Student: What surface does this antibody Fv cover? The target is an alpha-type protein kinase domain-containing protein, or perhaps one domain of it.

Target: MTDWTWEYNPSEAYVADGLAPGVVAEVERLATELTALGVDAAKVGRPFDREGGLREFDILGGRGFISFLSVPRHHCIYICNVTWYG

Starting design: VH: QVQLPESGPRLVKPSETLSLTCSVSGESIDDEDYAWTWIRQHPGKGLEWIGNIDYNGNTNYSPSLKTRLTISIDTSKNQFYLRLNSATAADTAVYYCARGRNLLKRILGNHYTMDVWGQGTTVTVSS VL: DIVMTQSPLSLPVTPGEPASISCRSSQSVLSKGGLDVLDWYLQKPGQSPQLLIYLVSYRASGVPDRFSGSGSGTYFTLKISRVEAEDVGVYYCMQSLGGLNTFGQGTKVEIK

Here is the predicted structure of the unmutated complex.
Amino acid sequence: MTDWTWEYNPSEAYVADGLAPGVVAEVERLATELTALGVDAAKVGRPFDREGGLREFDILGGRGFISFLSVPRHHCIYICNVTWYG
Amino acid sequence: QVQLPESGPRLVKPSETLSLTCSVSGESIDDEDYAWTWIRQHPGKGLEWIGNIDYNGNTNYSPSLKTRLTISIDTSKNQFYLRLNSATAADTAVYYCARGRNLLKRILGNHYTMDVWGQGTTVTVSS
Amino acid sequence: DIVMTQSPLSLPVTPGEPASISCRSSQSVLSKGGLDVLDWYLQKPGQSPQLLIYLVSYRASGVPDRFSGSGSGTYFTLKISRVEAEDVGVYYCMQSLGGLNTFGQGTKVEIK
């Protein structure tokens, strides 16, 4: 059993720039929960209307959402975007 | 090692209040990952979920018992409690407390899996 | 309320043989997160219940790999690949959607 991990894609600076620390903390706790699911993370949230497997999941009661990608070959969850309405 | 002994009167008269205490040892009850749960089992029957309470005092109650039911928590004593008003013979059962765990709270919301159980205490409601 | 219906209610087994228990819900137990919130518990004779499987297919700590769970939507299955004498007891499925929990009626597994 290989431990899954997560990372920002392309980088933390690109994805999390300008977000309040509390919002970033929630995103990172959600990312950790996704790693605990392993391959099942691909079932979480709603599909983005495009090929490539990108999925969206609401945060903080719908005041924002993340876009993420589950890549089983890498054993990795990639956090690709955070949309925060405030 | 986490333990959840149940305590309280073994005999309750009809119309009186059934009151039980669950004493949590081996860890703090003041933890956002847990909901503290009551379950009962009538003689010769299956399990019936009663309700739970989280560290902030938020409760969920079985609809069938809701009008008579109060679950409360005291984090300073590391205890949580069951009160069931207007007891009848139909409330005779073994009562269990359990720790409900949810490590996927952001993904799943209110989903708790009961990973630690008390030994159970028998309560008889009879004249 | 979501009603959970187990089948069979009584399951006599021969040690070493496989066993299968089904659990059907009256409505979907799929959470907003996209996972079915369906767990399995075992109550051995004279004991408190213990967690066996959570979220359909995840084994609780210390549970042997001869136990497996599967299913989706409204139909779920617990399988024991090779039954052992220590596996006797009453098996319960439980749903936890929306913070309100419902157990199935139980399946008694016993050695024939």
């Amino acid at each position: 059993m290989t431990d899954w991990t997560w990372e920002y894609n392309p980088s933390e600076a690109y994805v999390a720039d300008g977000l309040a620390p509390g919002v970033v903390a929630e995103v990172e706790r959600l990312a950790t929960e996704l790693t605990a699911l392993g391959v099942d993370a691909a079932k979480v949230g709603r599909p983005f209307d495009r090929e490539g497997g990108l999925r969206e999941f609401d945060i903080l009661g719908g005041r924002g959402f993340i876009s993420f990608l589950s890549v089983p070959r890498h054993h990795c969850i990639y956090i690709c975007n955070v949309t925060w309405y405030g | 090692q986490v333990q959840l002994p149940e305590s309280g009167p073994r005999l309750v008269k009809p119309s009186e209040t059934l009151s039980l205490t669950c004493s949590v040892s081996g860890e703090s009850i003041d933890d956002e990952d847990y909901a503290w749960t009551w379950i009962r089992q009538h003689p010769g029957k299956g399990l019936e979920w009663i309700g739970n309470i989280d560290y902030n005092g938020n409760t969920n109650y079985s609809p069938s018992l809701k009008t008579r039911l109060t679950i409360s928590i005291d984090t300073s004593k590391n205890q949580f409690y069951l009160r069931l008003n207007s007891a009848t013979a139909a409330d005779t059962a073994v009562y269990y407390c359990a720790r409900g765990r949810n490590l996927l709270k952001r993904i799943l919301g209110n989903h708790y899996t009961m990973d630690v159980w008390g030994q159970g205490t028998t309560v008889t409601v009879s004249s | 309320d979501i009603v959970m219906t187990q089948s069979p209610l009584s399951l006599p087994v021969t040690p070493g043989e496989p066993a299968s228990i089904s659990c059907r819900s009256s409505q979907s137990v799929l959470s907003k997160g996209g996972l079915d919130v369906l767990d399995w518990y075992l109550q051995k004779p004279g004991q408190s219940p213990q967690l066996l499987i959570y979220l359909v297919s995840y084994r609780a700590s210390g549970v042997p790999d001869r136990f497996s769970g599967s299913g989706s939507g409204t139909y779920f299955t617990l399988k024991i690949s090779r039954v052992e004498a220590e596996d006797v007891g009453v098996y319960y499925c439980m749903q936890s959607l929306g913070g309100l929990n419902t157990f199935g009626q139980g399946t008694k597994v016993e050695i024939k």

Tutor: Mostly a helical surface, where L30, L34 and L37 lie among the charged E26, R29, E33, D40 and K43, with V44, G45 and F57 nearby. Those are target residues; binder residues carry H: or L: for heavy or light chain, numbered sequentially along each. All structures and binding effects here are computed, not measured.

Student: The first design combines H:R101Q, H:L103E, H:K105L and L:N101S. H:K105 hydrogen-bonds to E33 through its backbone, H:L103 grazes E33, and the others have no steady contact. Is it likely to be stickier?

Tutor: No, likely far less sticky. The contacts hardly change, so they don't explain it. Losing positive charges and adding a negative one near an acidic surface might contribute.

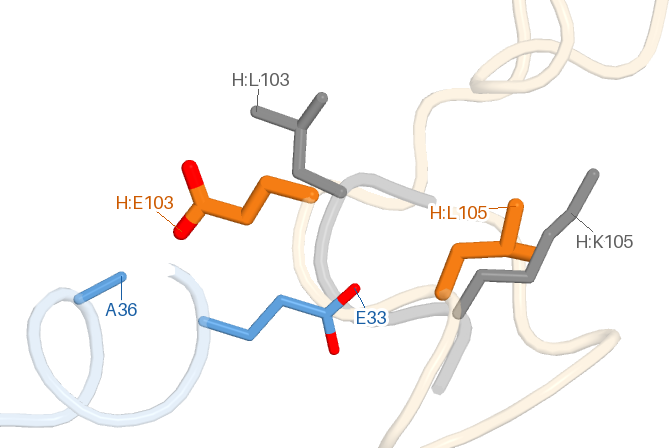
H:K105L and H:L103E near E33 and A36, with old side chains gray, new ones orange and target residues blue. In every panel, a dashed line is a polar contact in that particular model; only those that persist from model to model count as bonds in the text.

Student: Take H:R106F with L:L35F. H:R106 forms salt bridges with E26 and E33 and lies against R29 and L30; L:L35 rests on L37 and K43. How would you classify the effect?

Tutor: Strongly detrimental, by prediction. H:F106 loses the salt bridges and L30, while L:F35 adds D40 and V44. H:D33 pairs with R29, but L:Y58 loses its hydrogen bond to the L37 backbone. Either ring may fit poorly.

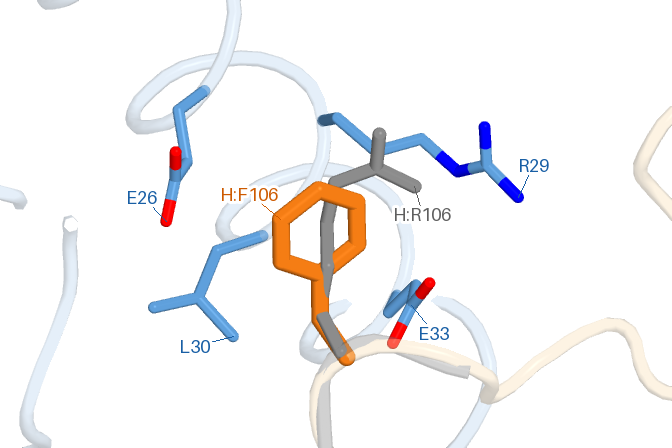
H:R106F beside E26, R29, L30 and E33.

Student: Consider H:L103F, H:L104A, L:G33F and L:Y58G. H:L103 grazes E33, H:L104 contacts E33 and L37, L:G33 skims K43 through G45 and F57, and L:Y58 hydrogen-bonds to L37 and D40. Is binding damaged?

Tutor: It is; predicted binding suffers. L:F33 meets F57 and bonds to the G45 backbone, but L:G58 has no steady contact, and H:I107 loses its backbone bond to E33. The lost hydrogen bonds may outweigh the new packing.

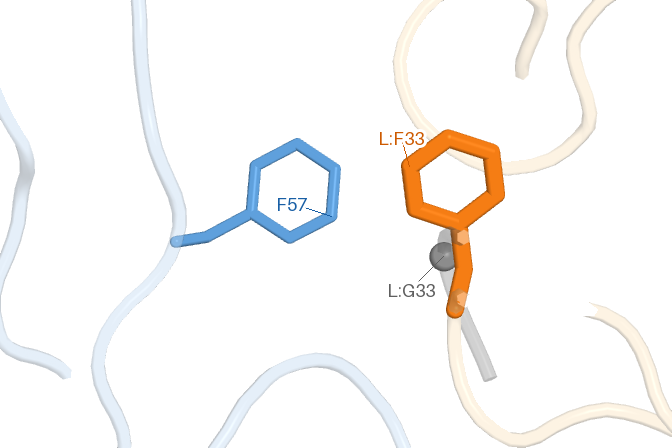
L:G33F beside F57.

Student: Is binding enhanced by H:R106N with L:G33Y? The arginine bridges E26 and E33, and the glycine only brushes the target.

Tutor: No, it is predicted to be greatly diminished. H:N106 hydrogen-bonds to E33 but no longer reaches E26, R29 or L30. L:Y33 touches F57 and bonds to G45. The short polar asparagine, the bulky tyrosine or both could be responsible.

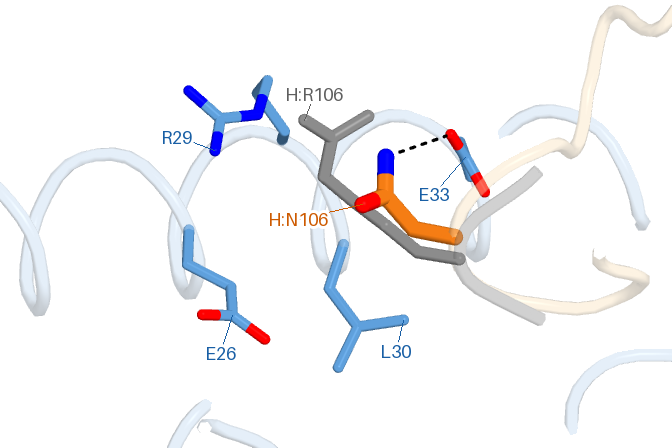
H:R106N with E26, R29, L30 and E33.

Student: Would H:L104V, H:R106K, L:G34S and L:Y58N make it stickier? The old residues touch, respectively, E33 and L37; E26, R29, L30 and E33; K43, faintly; and L37 and D40.

Tutor: No, likely much less sticky. No reliable binding arrangement emerges, so there are no contacts to interpret. Even chemically similar substitutions may add up when several touch the interface.

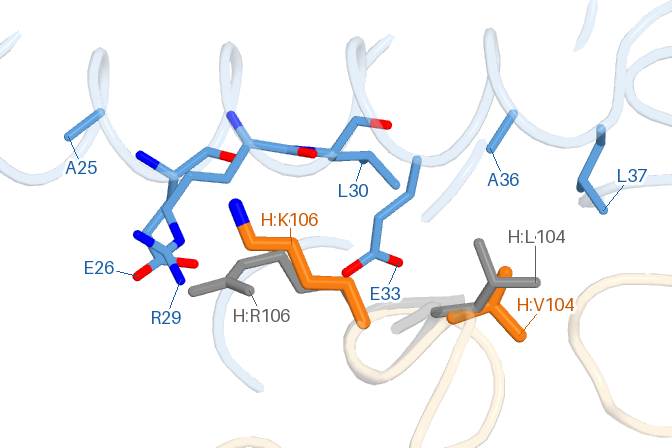
H:R106K and H:L104V overlaid on the earlier design's pose, near E26, R29, L30, E33 and L37.

Student: How would you classify L:G33F alone, replacing the glycine that skims K43 through G45 and F57?

Tutor: As strongly detrimental in the model. The ring contacts F57, while neighboring L:L35 trades K43 for V44. Its bulk may displace this light-chain loop, although the earlier combination containing it fared less badly.

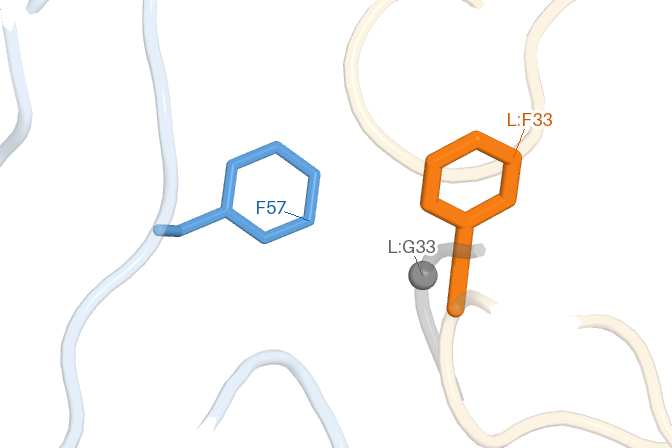
L:G33F next to F57.

Student: Does H:R106L damage binding? It replaces the arginine that pairs with E26 and E33 and sits close to R29.

Tutor: It doesn't; predicted binding improves, and this becomes the current lead. Leucine lies against E26, R29, L30 and E33 and keeps the backbone bond to E33, while H:D33 gains a salt bridge with R29. Preserving the packing without a like charge beside R29 apparently compensates for arginine's salt bridges.

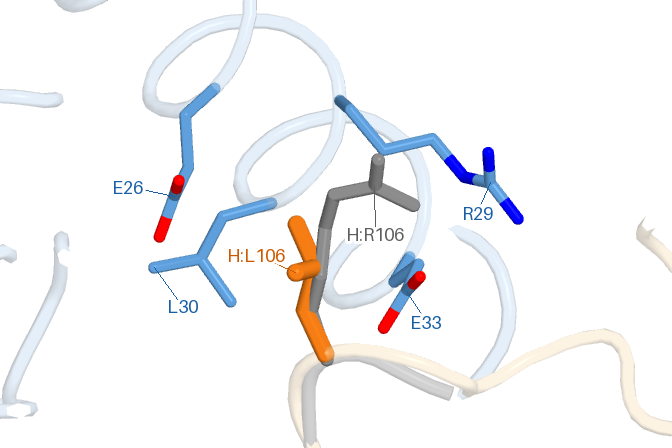
H:R106L among E26, R29, L30 and E33.

Student: In this lead, L:G33 makes a backbone hydrogen bond with G45. Does L:G33A enhance binding?

Tutor: No, predicted binding is essentially unaltered, so the change isn't kept. The G45 bond persists and L:L35 adds V44. There seems to be room for a methyl group.

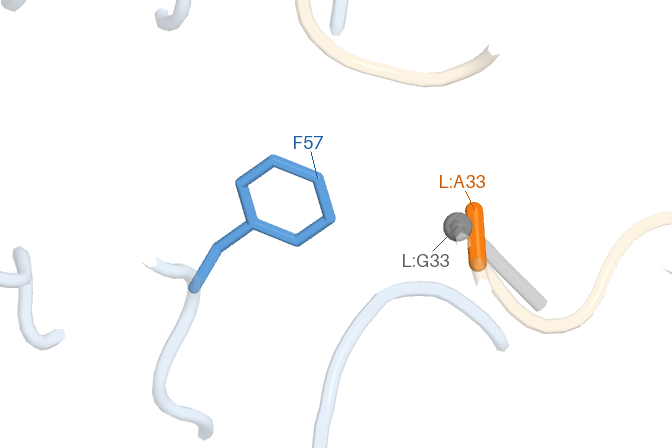
L:G33A near F57.

Student: Are H:D33E and H:L106A likely to make it stickier? The aspartate pairs with R29, and the leucine spans E26, R29, L30 and E33.

Tutor: No, likely less sticky. H:E33 has no steady contact, and H:A106 retains only L30 and the backbone bond to the target's E33. H:K105 now touches R29, but that probably cannot replace the lost packing and salt bridge.

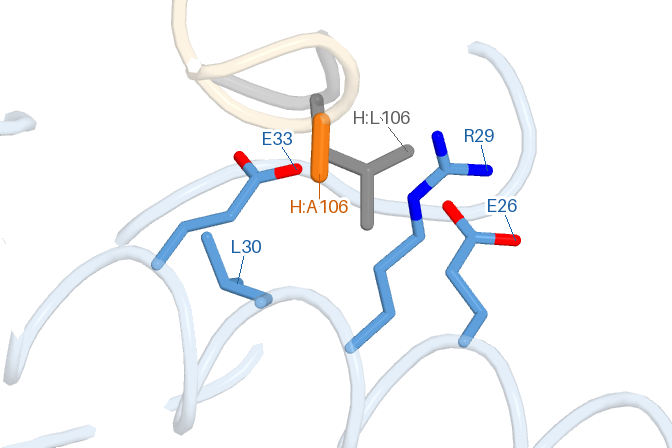
H:L106A with E26, R29, L30 and E33.

Student: Classify H:L103V with H:I107P. H:L103 grazes E33, while H:I107 nestles against L30, E33, L34 and V44 and bonds to E33 through its backbone.

Tutor: Predicted to be strongly detrimental, with no dependable model of the complex. Proline has no backbone NH to donate and would reshape this hydrophobic contact, so it is the likelier cause, though it isn't isolated.

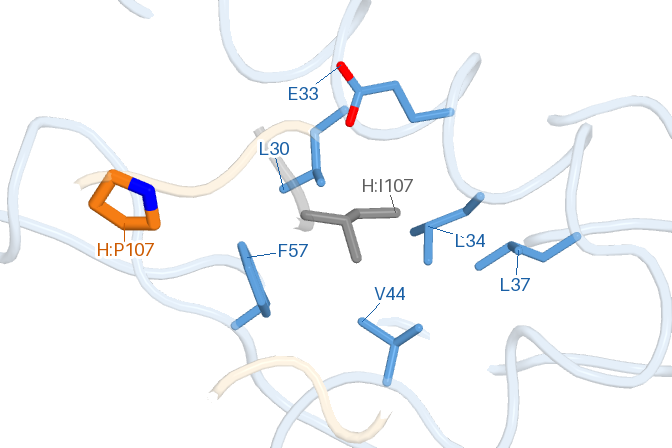
H:I107P superimposed on the earlier design's pose, with L30, E33, L34, L37, V44 and F57.

Student: L:L35 rests on L37 and K43. Does L:L35D damage binding?

Tutor: It does; predicted binding suffers badly, and the antibody cannot be placed with confidence. Although aspartate might pair with K43, it would put a charge against hydrophobic L37 and near acidic D40, which is probably costly.

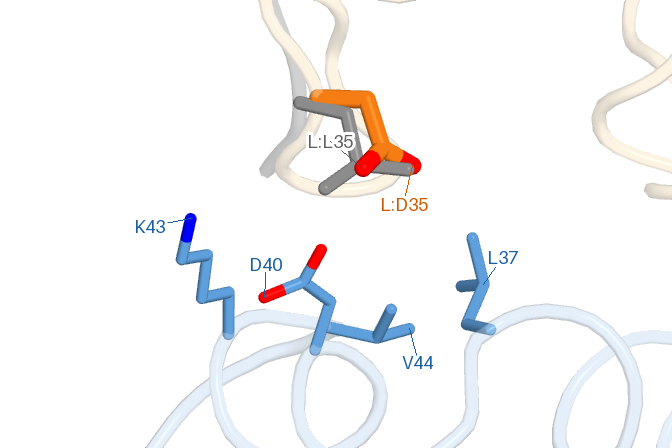
L:L35D placed on the earlier design's pose, with L37, D40, K43 and V44.

Student: Is binding enhanced by H:K105P with L:Y58H? The lysine's backbone bonds to E33, and the tyrosine bonds to D40 and the L37 backbone.

Tutor: Yes, enhanced in the prediction, and both changes enter the current lead. H:P105 packs against E33 instead. L:H58 keeps a D40 hydrogen bond and leans on L37, and L:L35 adds V44. Salt bridges from H:E32 and H:D33 to R29 disappear, so they seem dispensable. Proline may steady the loop, or histidine may fit more snugly.

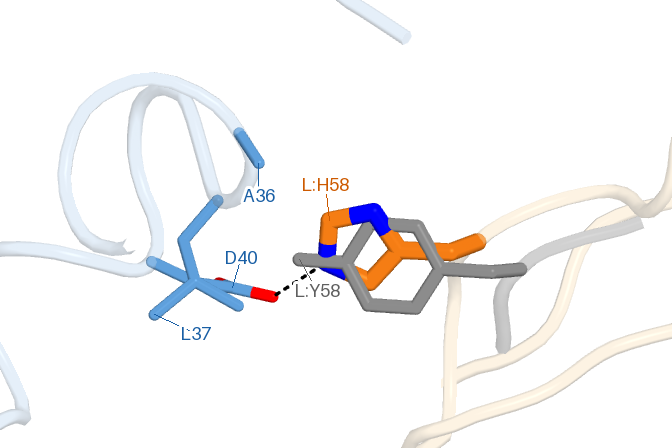
L:Y58H beside A36, L37 and D40.

Student: Would H:L104T, H:L106Y, L:G33Y and L:L35W be stickier? H:L104 touches E33 and L37, H:L106 spans E26 to E33, L:G33 bonds to G45, and L:L35 meets L37, K43 and V44.

Tutor: No, likely far less sticky, with no trustworthy arrangement to inspect. The large rings could crowd the interface, and threonine offers L37 less hydrophobic surface.

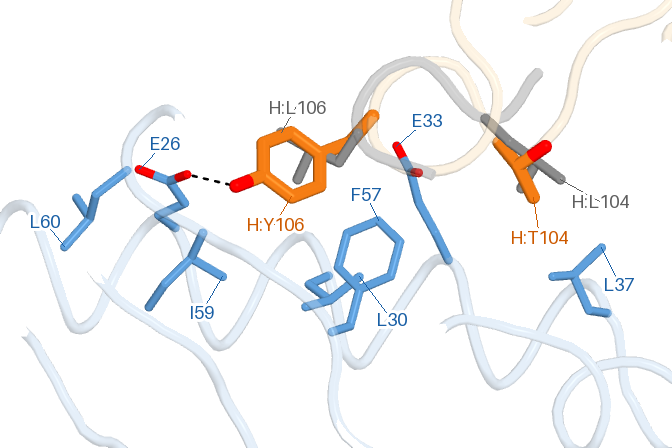
H:L106Y and H:L104T with target residues including E26, L30, E33, L37 and F57.

Student: Classify H:L103D, H:L106R, H:G109P and L:G33A. H:L103 and H:G109 have no steady contact here, H:L106 covers E26, R29, L30 and E33, and L:G33 bonds to G45.

Tutor: Enhancing, by prediction, and all four join the current lead. H:R106 restores the E26 and E33 salt bridges, and L:A33 keeps G45 while reaching F57. H:D103 only grazes E33, and H:P109 has no steady contact but may stiffen the loop. Leucine beat arginine earlier, so either the surroundings now suit arginine or the other changes supply the gain.

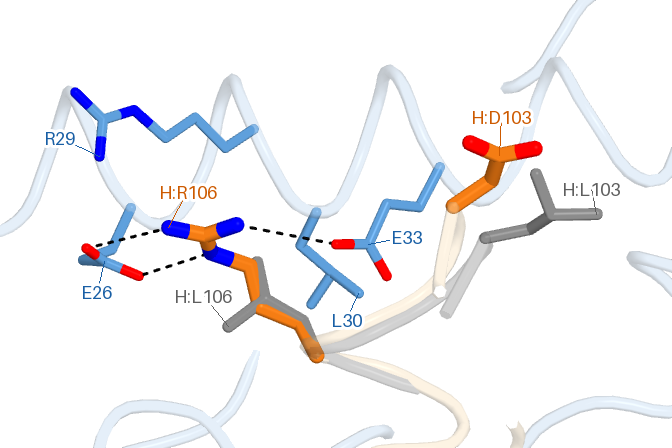
H:L106R and H:L103D near E26, R29, L30 and E33.

Student: Do H:P105I, H:R106G, H:I107L and L:G34N damage binding? The proline touches E33, the arginine bridges E26 and E33, the isoleucine contacts L30, E33, L34 and V44, and the glycine brushes K43.

Tutor: They do; predicted binding suffers greatly. H:G106 keeps only its backbone bond to E33, and H:L107 swaps V44 for F57. H:I105 touches R29 and bonds to E33, and L:N34 bonds to the K43 backbone. Removing the arginine side chain plausibly outweighs those additions.

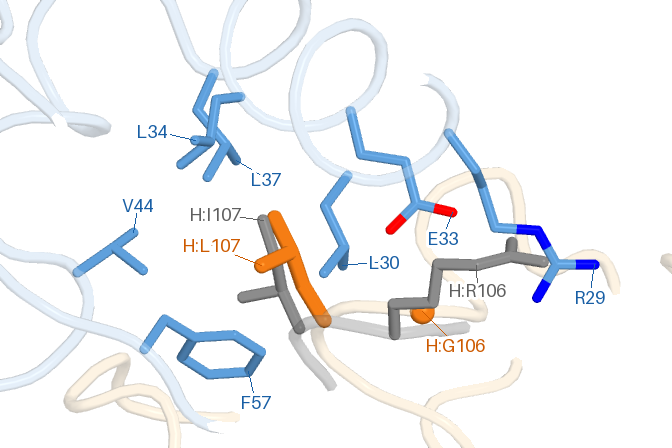
H:I107L and H:R106G with R29, L30, E33, L34, L37, V44 and F57.

Student: Is binding enhanced by H:D103H, H:P105R, H:M114L and L:A33G? H:D103 grazes E33, H:P105 rests on it, H:M114 has no steady contact, and L:A33 engages G45 and F57.

Tutor: No, it is predicted to be diminished. H:R105 makes a backbone bond to E33 but no salt bridge, and H:H103 merely brushes E33 and A36. L:G33 loses the G45 bond and the firm F57 contact. Looser loops may be the reason.

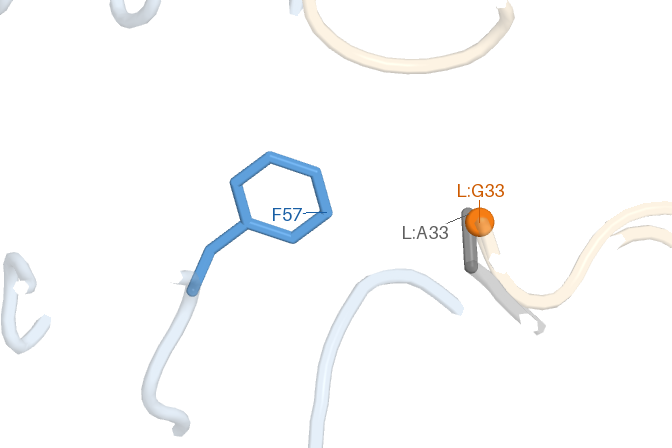
L:A33G beside F57.

Student: Which design comes out best overall?

Tutor: The current lead, predicted to bind far better than the start, with a confidently modelled interface. It carries H:L103D, H:K105P, H:G109P, L:G33A and L:Y58H, with H:R106 restored.

Final design: VH: QVQLPESGPRLVKPSETLSLTCSVSGESIDDEDYAWTWIRQHPGKGLEWIGNIDYNGNTNYSPSLKTRLTISIDTSKNQFYLRLNSATAADTAVYYCARGRNDLPRILPNHYTMDVWGQGTTVTVSS VL: DIVMTQSPLSLPVTPGEPASISCRSSQSVLSKAGLDVLDWYLQKPGQSPQLLIYLVSHRASGVPDRFSGSGSGTYFTLKISRVEAEDVGVYYCMQSLGGLNTFGQGTKVEIK

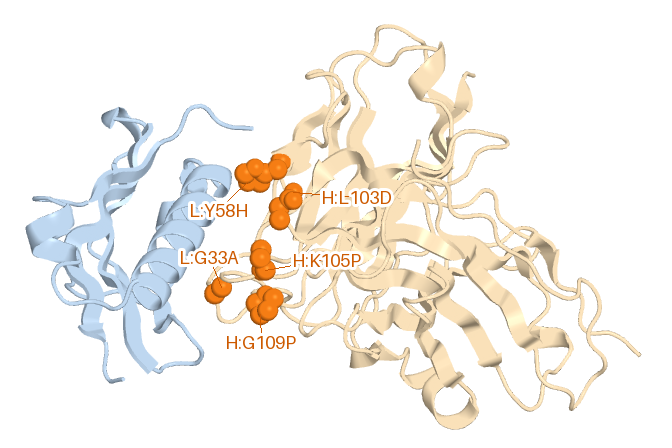
The whole final complex, with the target pale blue, the binder pale orange and side chains that differ from the start as orange spheres.

Student: So what does this target want from a binder?

Tutor: The predictions favor aliphatic side chains at H:L104, H:I107 and L:L35, covering L30, L34, L37 and V44, with the backbone of H:R106 and H:I107 bonding to E33. Position H:106 suits a side chain that spans E26, R29, L30 and E33, either leucine or arginine. They also favor a small residue at L:33 near G45 and F57, and a hydrogen-bonding ring at L:58 facing D40. Prolines at H:105 and H:109 appear helpful, though only as parts of combinations.

The clearest things to avoid are phenylalanine at L:33 and aspartate at L:35. With less certainty, because other changes came along, the predictions disfavor tyrosine at L:33, rings at L:35, very short or aromatic side chains at H:106, and proline at H:107.